# Mutating a nanobody against a Ruoffia DUF503 protein

The site on this target, a DUF503 domain-containing protein from Ruoffia, posed a problem of mixed chemistry. Its strands carried acidic side chains among threonines and hydrophobic residues, beside a loop with both oily and polar groups. A binder covering such a surface has to fit the nonpolar parts while compensating any charged group that it separates from water.

Target sequence: MHVHVLTITFIINDAYSLKDKRRIVKSIIQKSQGRFKVSAAEVAFHDILNQSELAFGIVTSDAKLGKKRLEDIFAFIESTYPIMVTEYNIAGM

Starting nanobody (VHH): QVQLQESGGGLVQPGGSLRLSCSASGSSISRFNLGWYRQALGKQRELVANIDTRGRAYYIDSVKGRFTISRDNAKNMVYLQMNSLKPEDTAVYFCNAGRYRRGEIGKREAYWGQGTQVTVSS

Residues are numbered sequentially along each chain, not by an antibody scheme. All structures and effects described here were predicted by a structural model and, though plausible, have not been verified by experiment.

In the starting model, the nanobody's framework residues Y37, R45 and L47 held the target's I48 to Q51 segment through packing and hydrogen bonds. Y58 in CDR2 rested on target M84 and T86. In CDR3, I105 covered a hydrophobic patch, Y100 hydrogen-bonded to target E53, and R108 paired with target E53 and E87. Each candidate was made from the working design, the best one up to that point, and compared with it.

## Y100W+R101M+R108S

The triple mutation Y100W+R101M+R108S was predicted to destabilize the complex severely. Binder Y100 had packed against target T7, E53 and N89, R101 had grazed N89, and R108 had formed salt bridges with E53 and E87. The candidate could not be placed reliably on the target, so its contacts were unknown. Removing positive charge near the glutamates was a plausible cause, but this candidate alone could not single out a mutation.

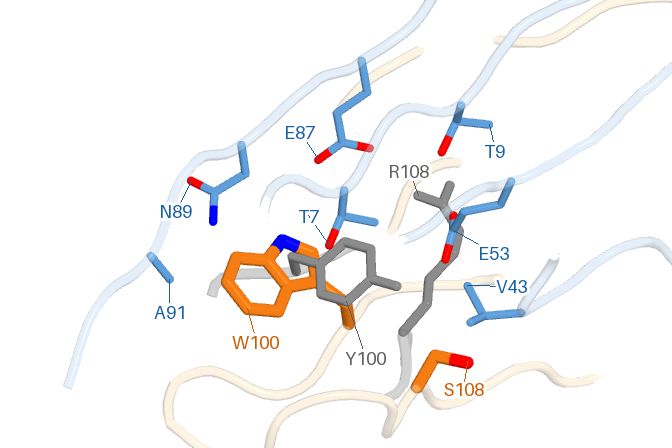
Binder Y100W and R108S, with old side chains in gray, new ones in orange, and target residues including T7, E53, E87 and N89 in blue. Only one of the repeated predictions is pictured each time, with dashes for its possible hydrogen bonds; the discussion ignores those that don't recur across predictions.

## I105F

I105F left the prediction essentially unchanged and was not kept. The binder's phenylalanine covered target V5, A91, G92 and M93, just as isoleucine had. This nonpolar patch seemed to accept a larger hydrophobic group without rewarding it.

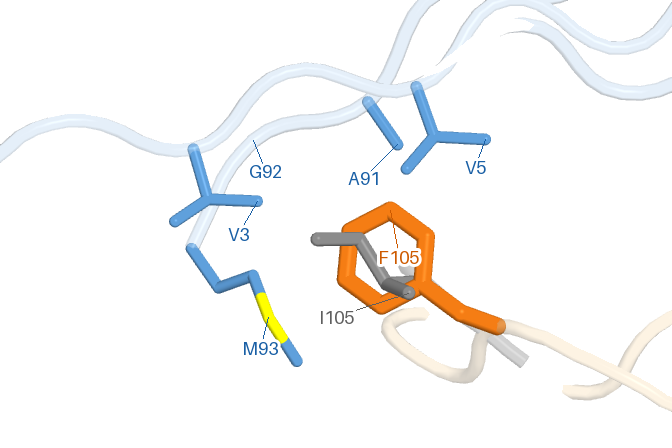
Binder I105F with target V3, V5, A91, G92 and M93.

## R108S

On its own, R108S came out far behind in the prediction. The binder's arginine had lain against target F45 while pairing with E53 and E87, and with serine no dependable binding arrangement emerged. Serine has neither the length nor the charge for that role. This mutation was enough to cause a setback like that of the triple mutation, though it did not show Y100W to be harmless.

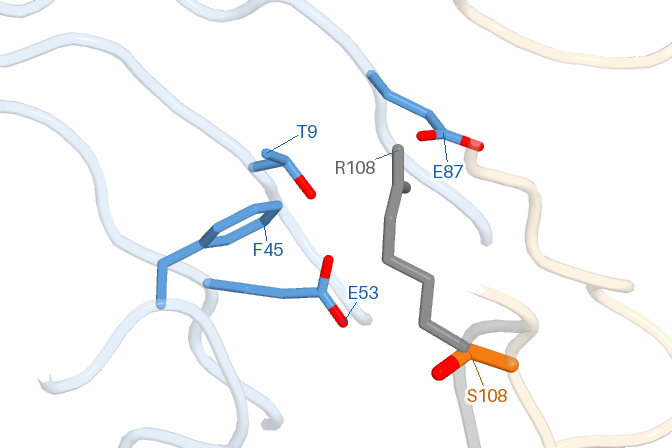
Binder R108S, overlaid on the earlier design's pose, with target T9, F45, E53 and E87.

## R101L

R101L was expected neither to help nor to hurt, and arginine stayed. Binder R101 had only brushed target N89, and leucine made no lasting contact. The contrast with R108S suggested that the placement of an arginine mattered more than the overall charge of CDR3.

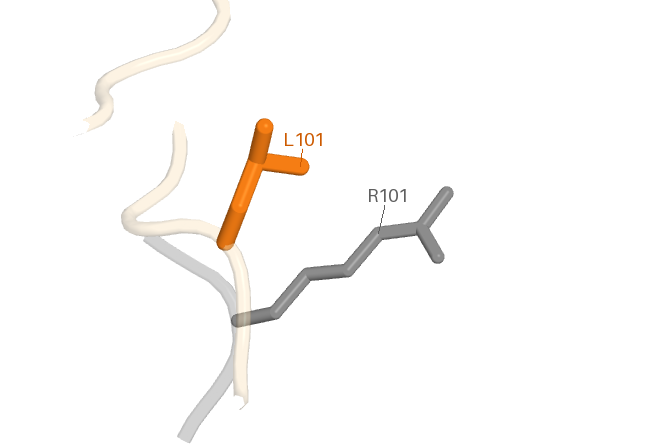
Binder R101L, with the old binder overlaid on the new pose and no target residue near enough to draw.

## R108T

R108T was predicted to destabilize the complex greatly. The model gave no trustworthy placement for the nanobody. Threonine adds a methyl group to serine but remains short and neutral, so it probably could not replace the arginine's reach across target F45 toward E53 and E87.

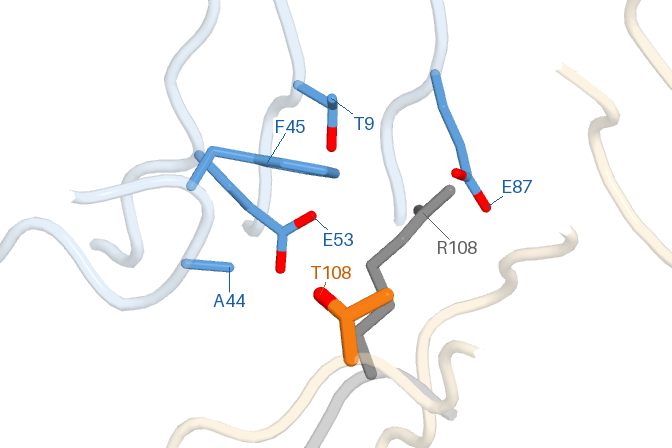
Binder R108T, overlaid on the earlier design's pose, with target T9, A44, F45, E53 and E87.

## Y58S

Y58S came out level in the prediction and was set aside. The binder's tyrosine had packed against target M84 and T86, whereas serine only skimmed those residues and I11. Meanwhile, binder L47 gained packing against target Q51. Either the ring contributed little, or the new framework contact offset its loss.

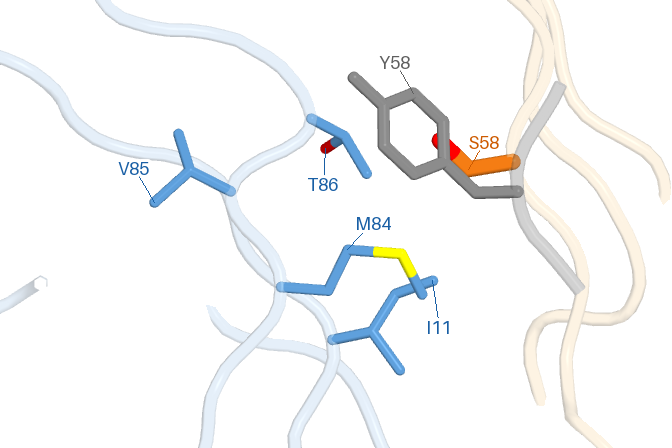
Binder Y58S with target I11, M84, V85 and T86.

## Y58H

Y58H was predicted to stabilize the complex, and this candidate became the working design. Histidine kept the tyrosine's packing against target M84 and T86, and binder L47 again picked up target Q51. A smaller ring may have let the framework settle closer while still covering the methionine and threonine. That reading fitted all three residues tried here, since only histidine combined ring packing with the added framework contact.

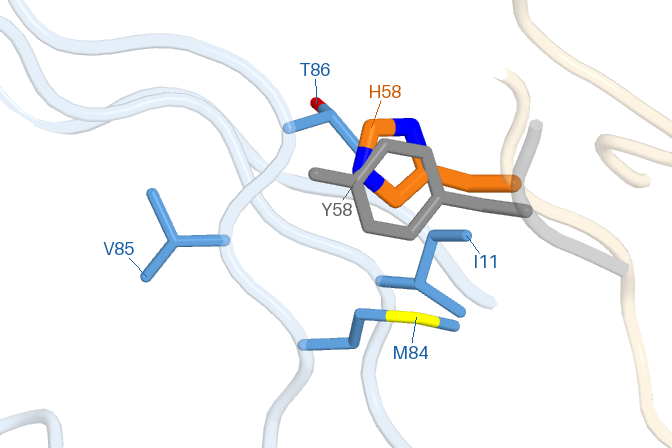
Binder Y58H beside target I11, M84, V85 and T86.

## G98K

G98K came out behind in the prediction and was dropped. Binder G98 had made no persistent contact, while lysine packed against target F45 and formed salt bridges with E53 and E87. However, binder R108 lost its own packing against F45. The lysine apparently competed for a surface that was already occupied, so attractive new contacts did not add up to a gain.

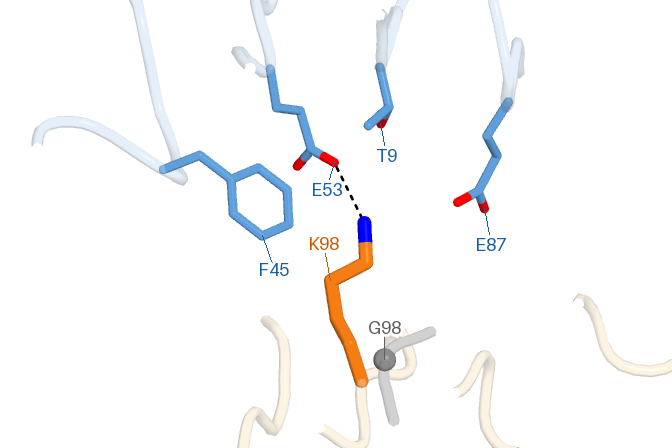
Binder G98K with target T9, F45, E53 and E87.

## H58Y+G98F+R108G

Together, H58Y+G98F+R108G were expected to hurt badly. Binder H58 had rested on target M84 and T86, and G98 had held no steady contact. R108, in this working design, had packed against target F45 and paired with E53. The candidate had no reliable pose to inspect. Earlier results made the loss of arginine the main suspect, although undoing the histidine and adding bulk at position 98 could also have contributed.

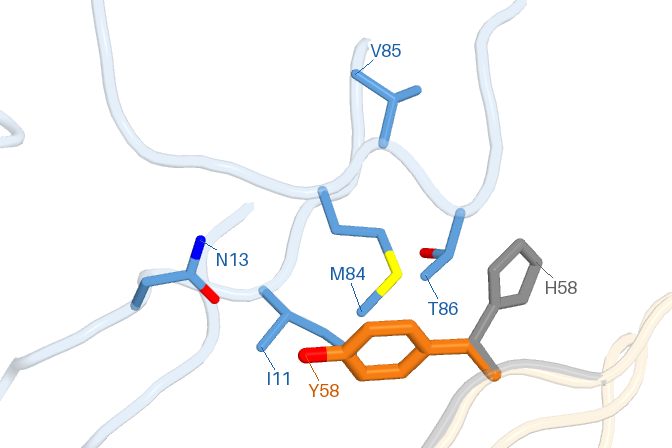
Binder H58Y, overlaid on the earlier design's pose, with target I11, N13, M84, V85 and T86.

## R108Y

R108Y was predicted to destabilize the complex, though less drastically than serine or threonine had. Tyrosine packed against target A44, F45 and E53, but the salt bridge to E53 disappeared, and binder I105 lost contact with target G92. A large ring seemed able to replace some of the arginine's packing while supplying none of its charge. Arginine was retained.

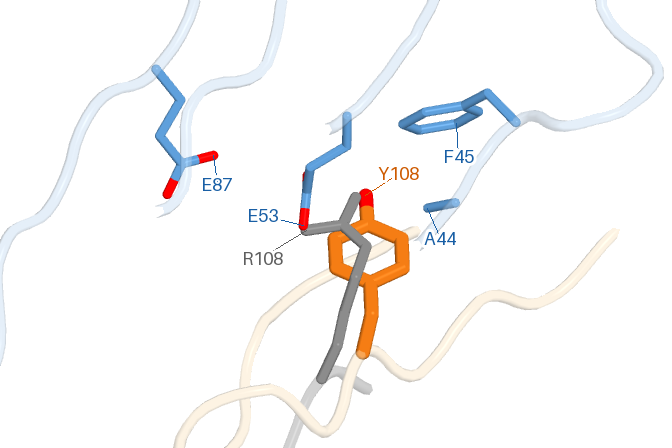
Binder R108Y with target A44, F45, E53 and E87.

## R108P

With R108P, the candidate fell far behind in the prediction. No credible pose replaced the one in which arginine met target F45 and E53. Proline is short and uncharged, like the other poorly tolerated residues here, and its rigid backbone may also have distorted CDR3.

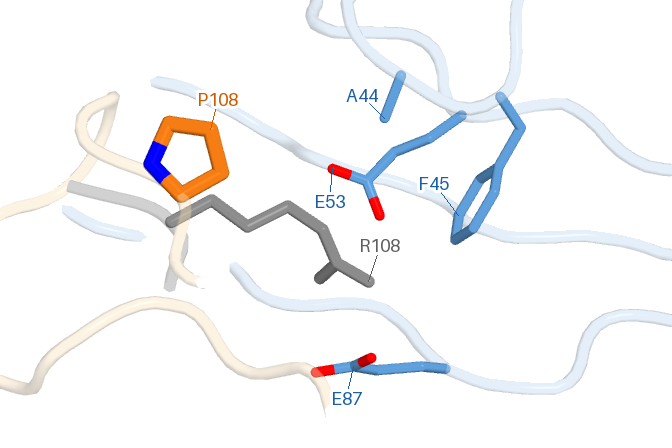
Binder R108P, overlaid on the earlier design's pose, with target A44, F45, E53 and E87.

## Y59S

Y59S made no appreciable difference to the prediction and was not carried forward. Binder Y59 had made only glancing contact with target M84, and serine had no regular partner, consistent with a position at the margin of the interface.

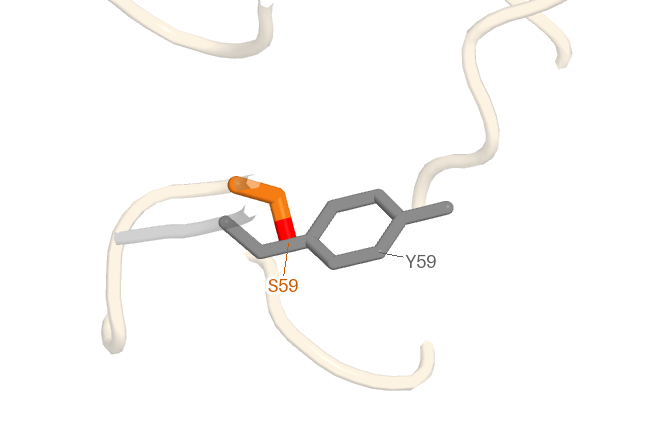
Binder Y59S, with no target residue close enough to show.

## G103P

G103P was predicted to be neutral, so the working design kept its glycine. Neither binder residue engaged the target consistently. This part of CDR3 apparently tolerated a stiffer backbone without benefiting from it.

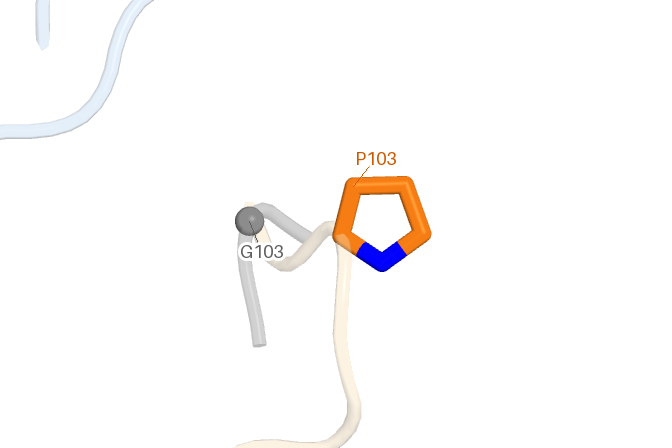
Binder G103P, with the old binder overlaid on the new pose and no target residue within drawing range.

## Y100R

Y100R came out ahead in the prediction and joined Y58H in the working design. The binder's tyrosine had packed against target T7 and E53 and hydrogen-bonded to E53. Arginine kept the T7 contact and formed a salt bridge with E53. A charged partner probably suited that carboxylate better than a neutral hydroxyl did. The gain came even though binder I105 lost its packing against target A91 and G92.

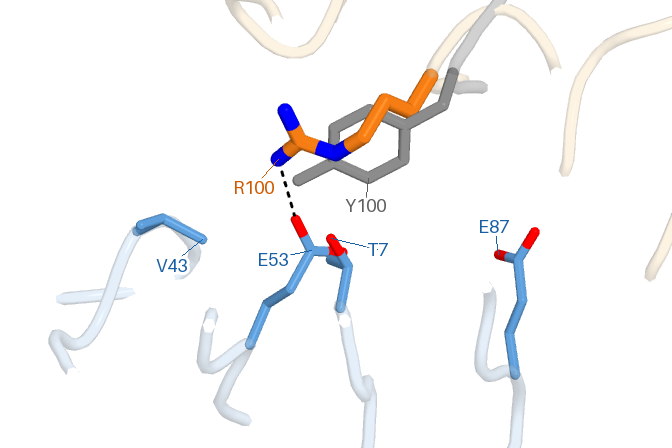
Binder Y100R with target T7, V43, E53 and E87.

## D52N+R101N+E104M

The combination D52N+R101N+E104M was expected to help, and all three mutations were carried forward. Binder N52 lightly touched target E87, where aspartate had made no steady contact. Position 101 had no steady partner before or after, and M104 lost the glutamate's faint contact with target A91. Binder I105 regained packing against A91.

These small shifts did not clearly explain the result. Removing acidic binder residues may have eased repulsion from the target's glutamates, but none of these mutations was tested alone.

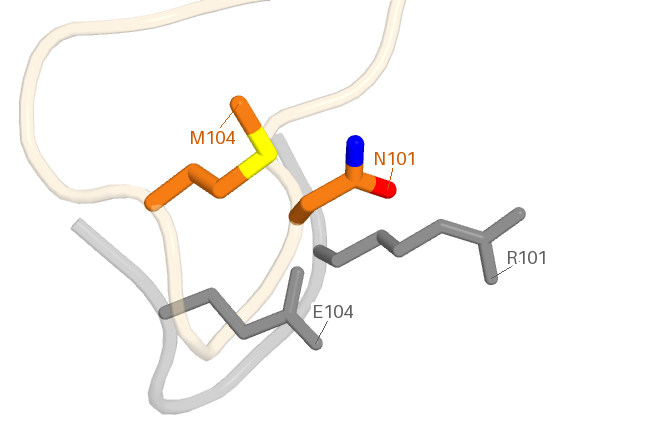
Binder E104M and R101N, with the old binder overlaid on the new pose and no target residue near enough to appear.

## R100L

R100L was predicted to destabilize the complex and was rejected. Binder R100 had formed a salt bridge with target E53. Leucine instead packed against target T7 and E87, with a backbone hydrogen bond to E87, and binder R108 gained a salt bridge with E87. These additions apparently did not make up for the lost pairing with E53, in keeping with arginine's earlier advantage over tyrosine.

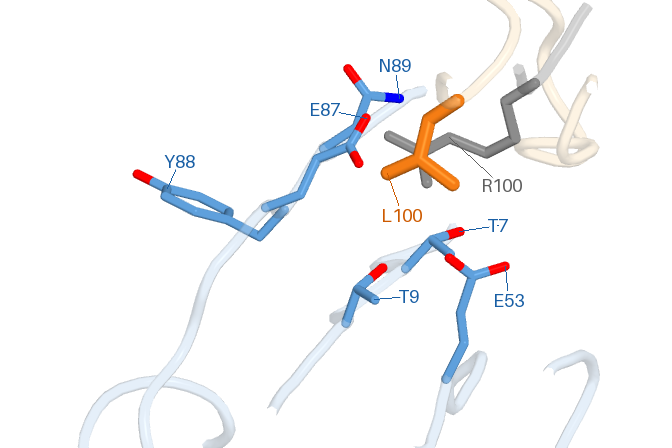
Binder R100L with target T7, T9, E53, E87, Y88 and N89.

## The final design: D52N+Y58H+Y100R+R101N+E104M

The best design overall carried these five mutations and came out far ahead of the starting nanobody in the prediction, with a confidently modelled interface.

Final sequence: QVQLQESGGGLVQPGGSLRLSCSASGSSISRFNLGWYRQALGKQRELVANINTRGRAHYIDSVKGRFTISRDNAKNMVYLQMNSLKPEDTAVYFCNAGRRNRGMIGKREAYWGQGTQVTVSS

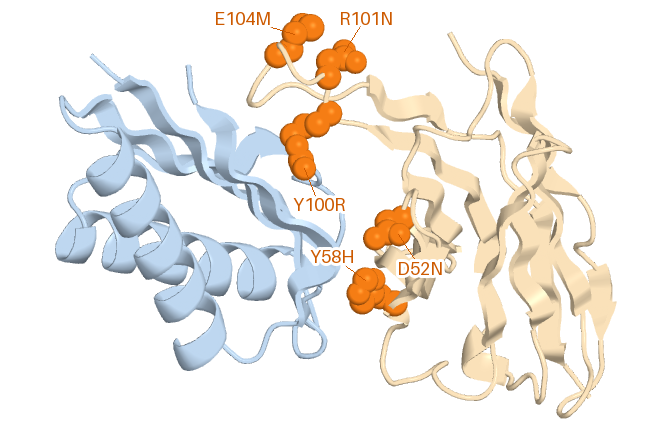
The whole final complex, with the target in pale blue, the binder in pale orange, and side chains that differ from the start as orange spheres.

## What the predictions favored for this target

Much of the modelled interface rested on framework residues that were never varied. Binder Y37, R45 and W112 packed around target I48, with binder E46 on target L49, binder L47 on target I11 and Q51, and binder Q44 on target L18. Hydrogen bonds to target L49, N50 and Q51 accompanied this packing.

In CDR3, the predictions favored arginine at position 100, paired with target E53, and arginine at 108, lying against target F45. R108 showed no salt bridge in the final model, so its long packing surface may have mattered alongside its charge. Position 105 accepted either isoleucine or phenylalanine over target V5, A91 and M93. In CDR2, histidine was the preferred residue at 58, against target M84 and T86. Neutral residues at binder positions 52, 101 and 104 were favored as a set.

The predictions argued most strongly against short side chains at binder position 108. They also disfavored tyrosine there, leucine in place of R100, and a lysine at 98 that took over the contact between R108 and target F45.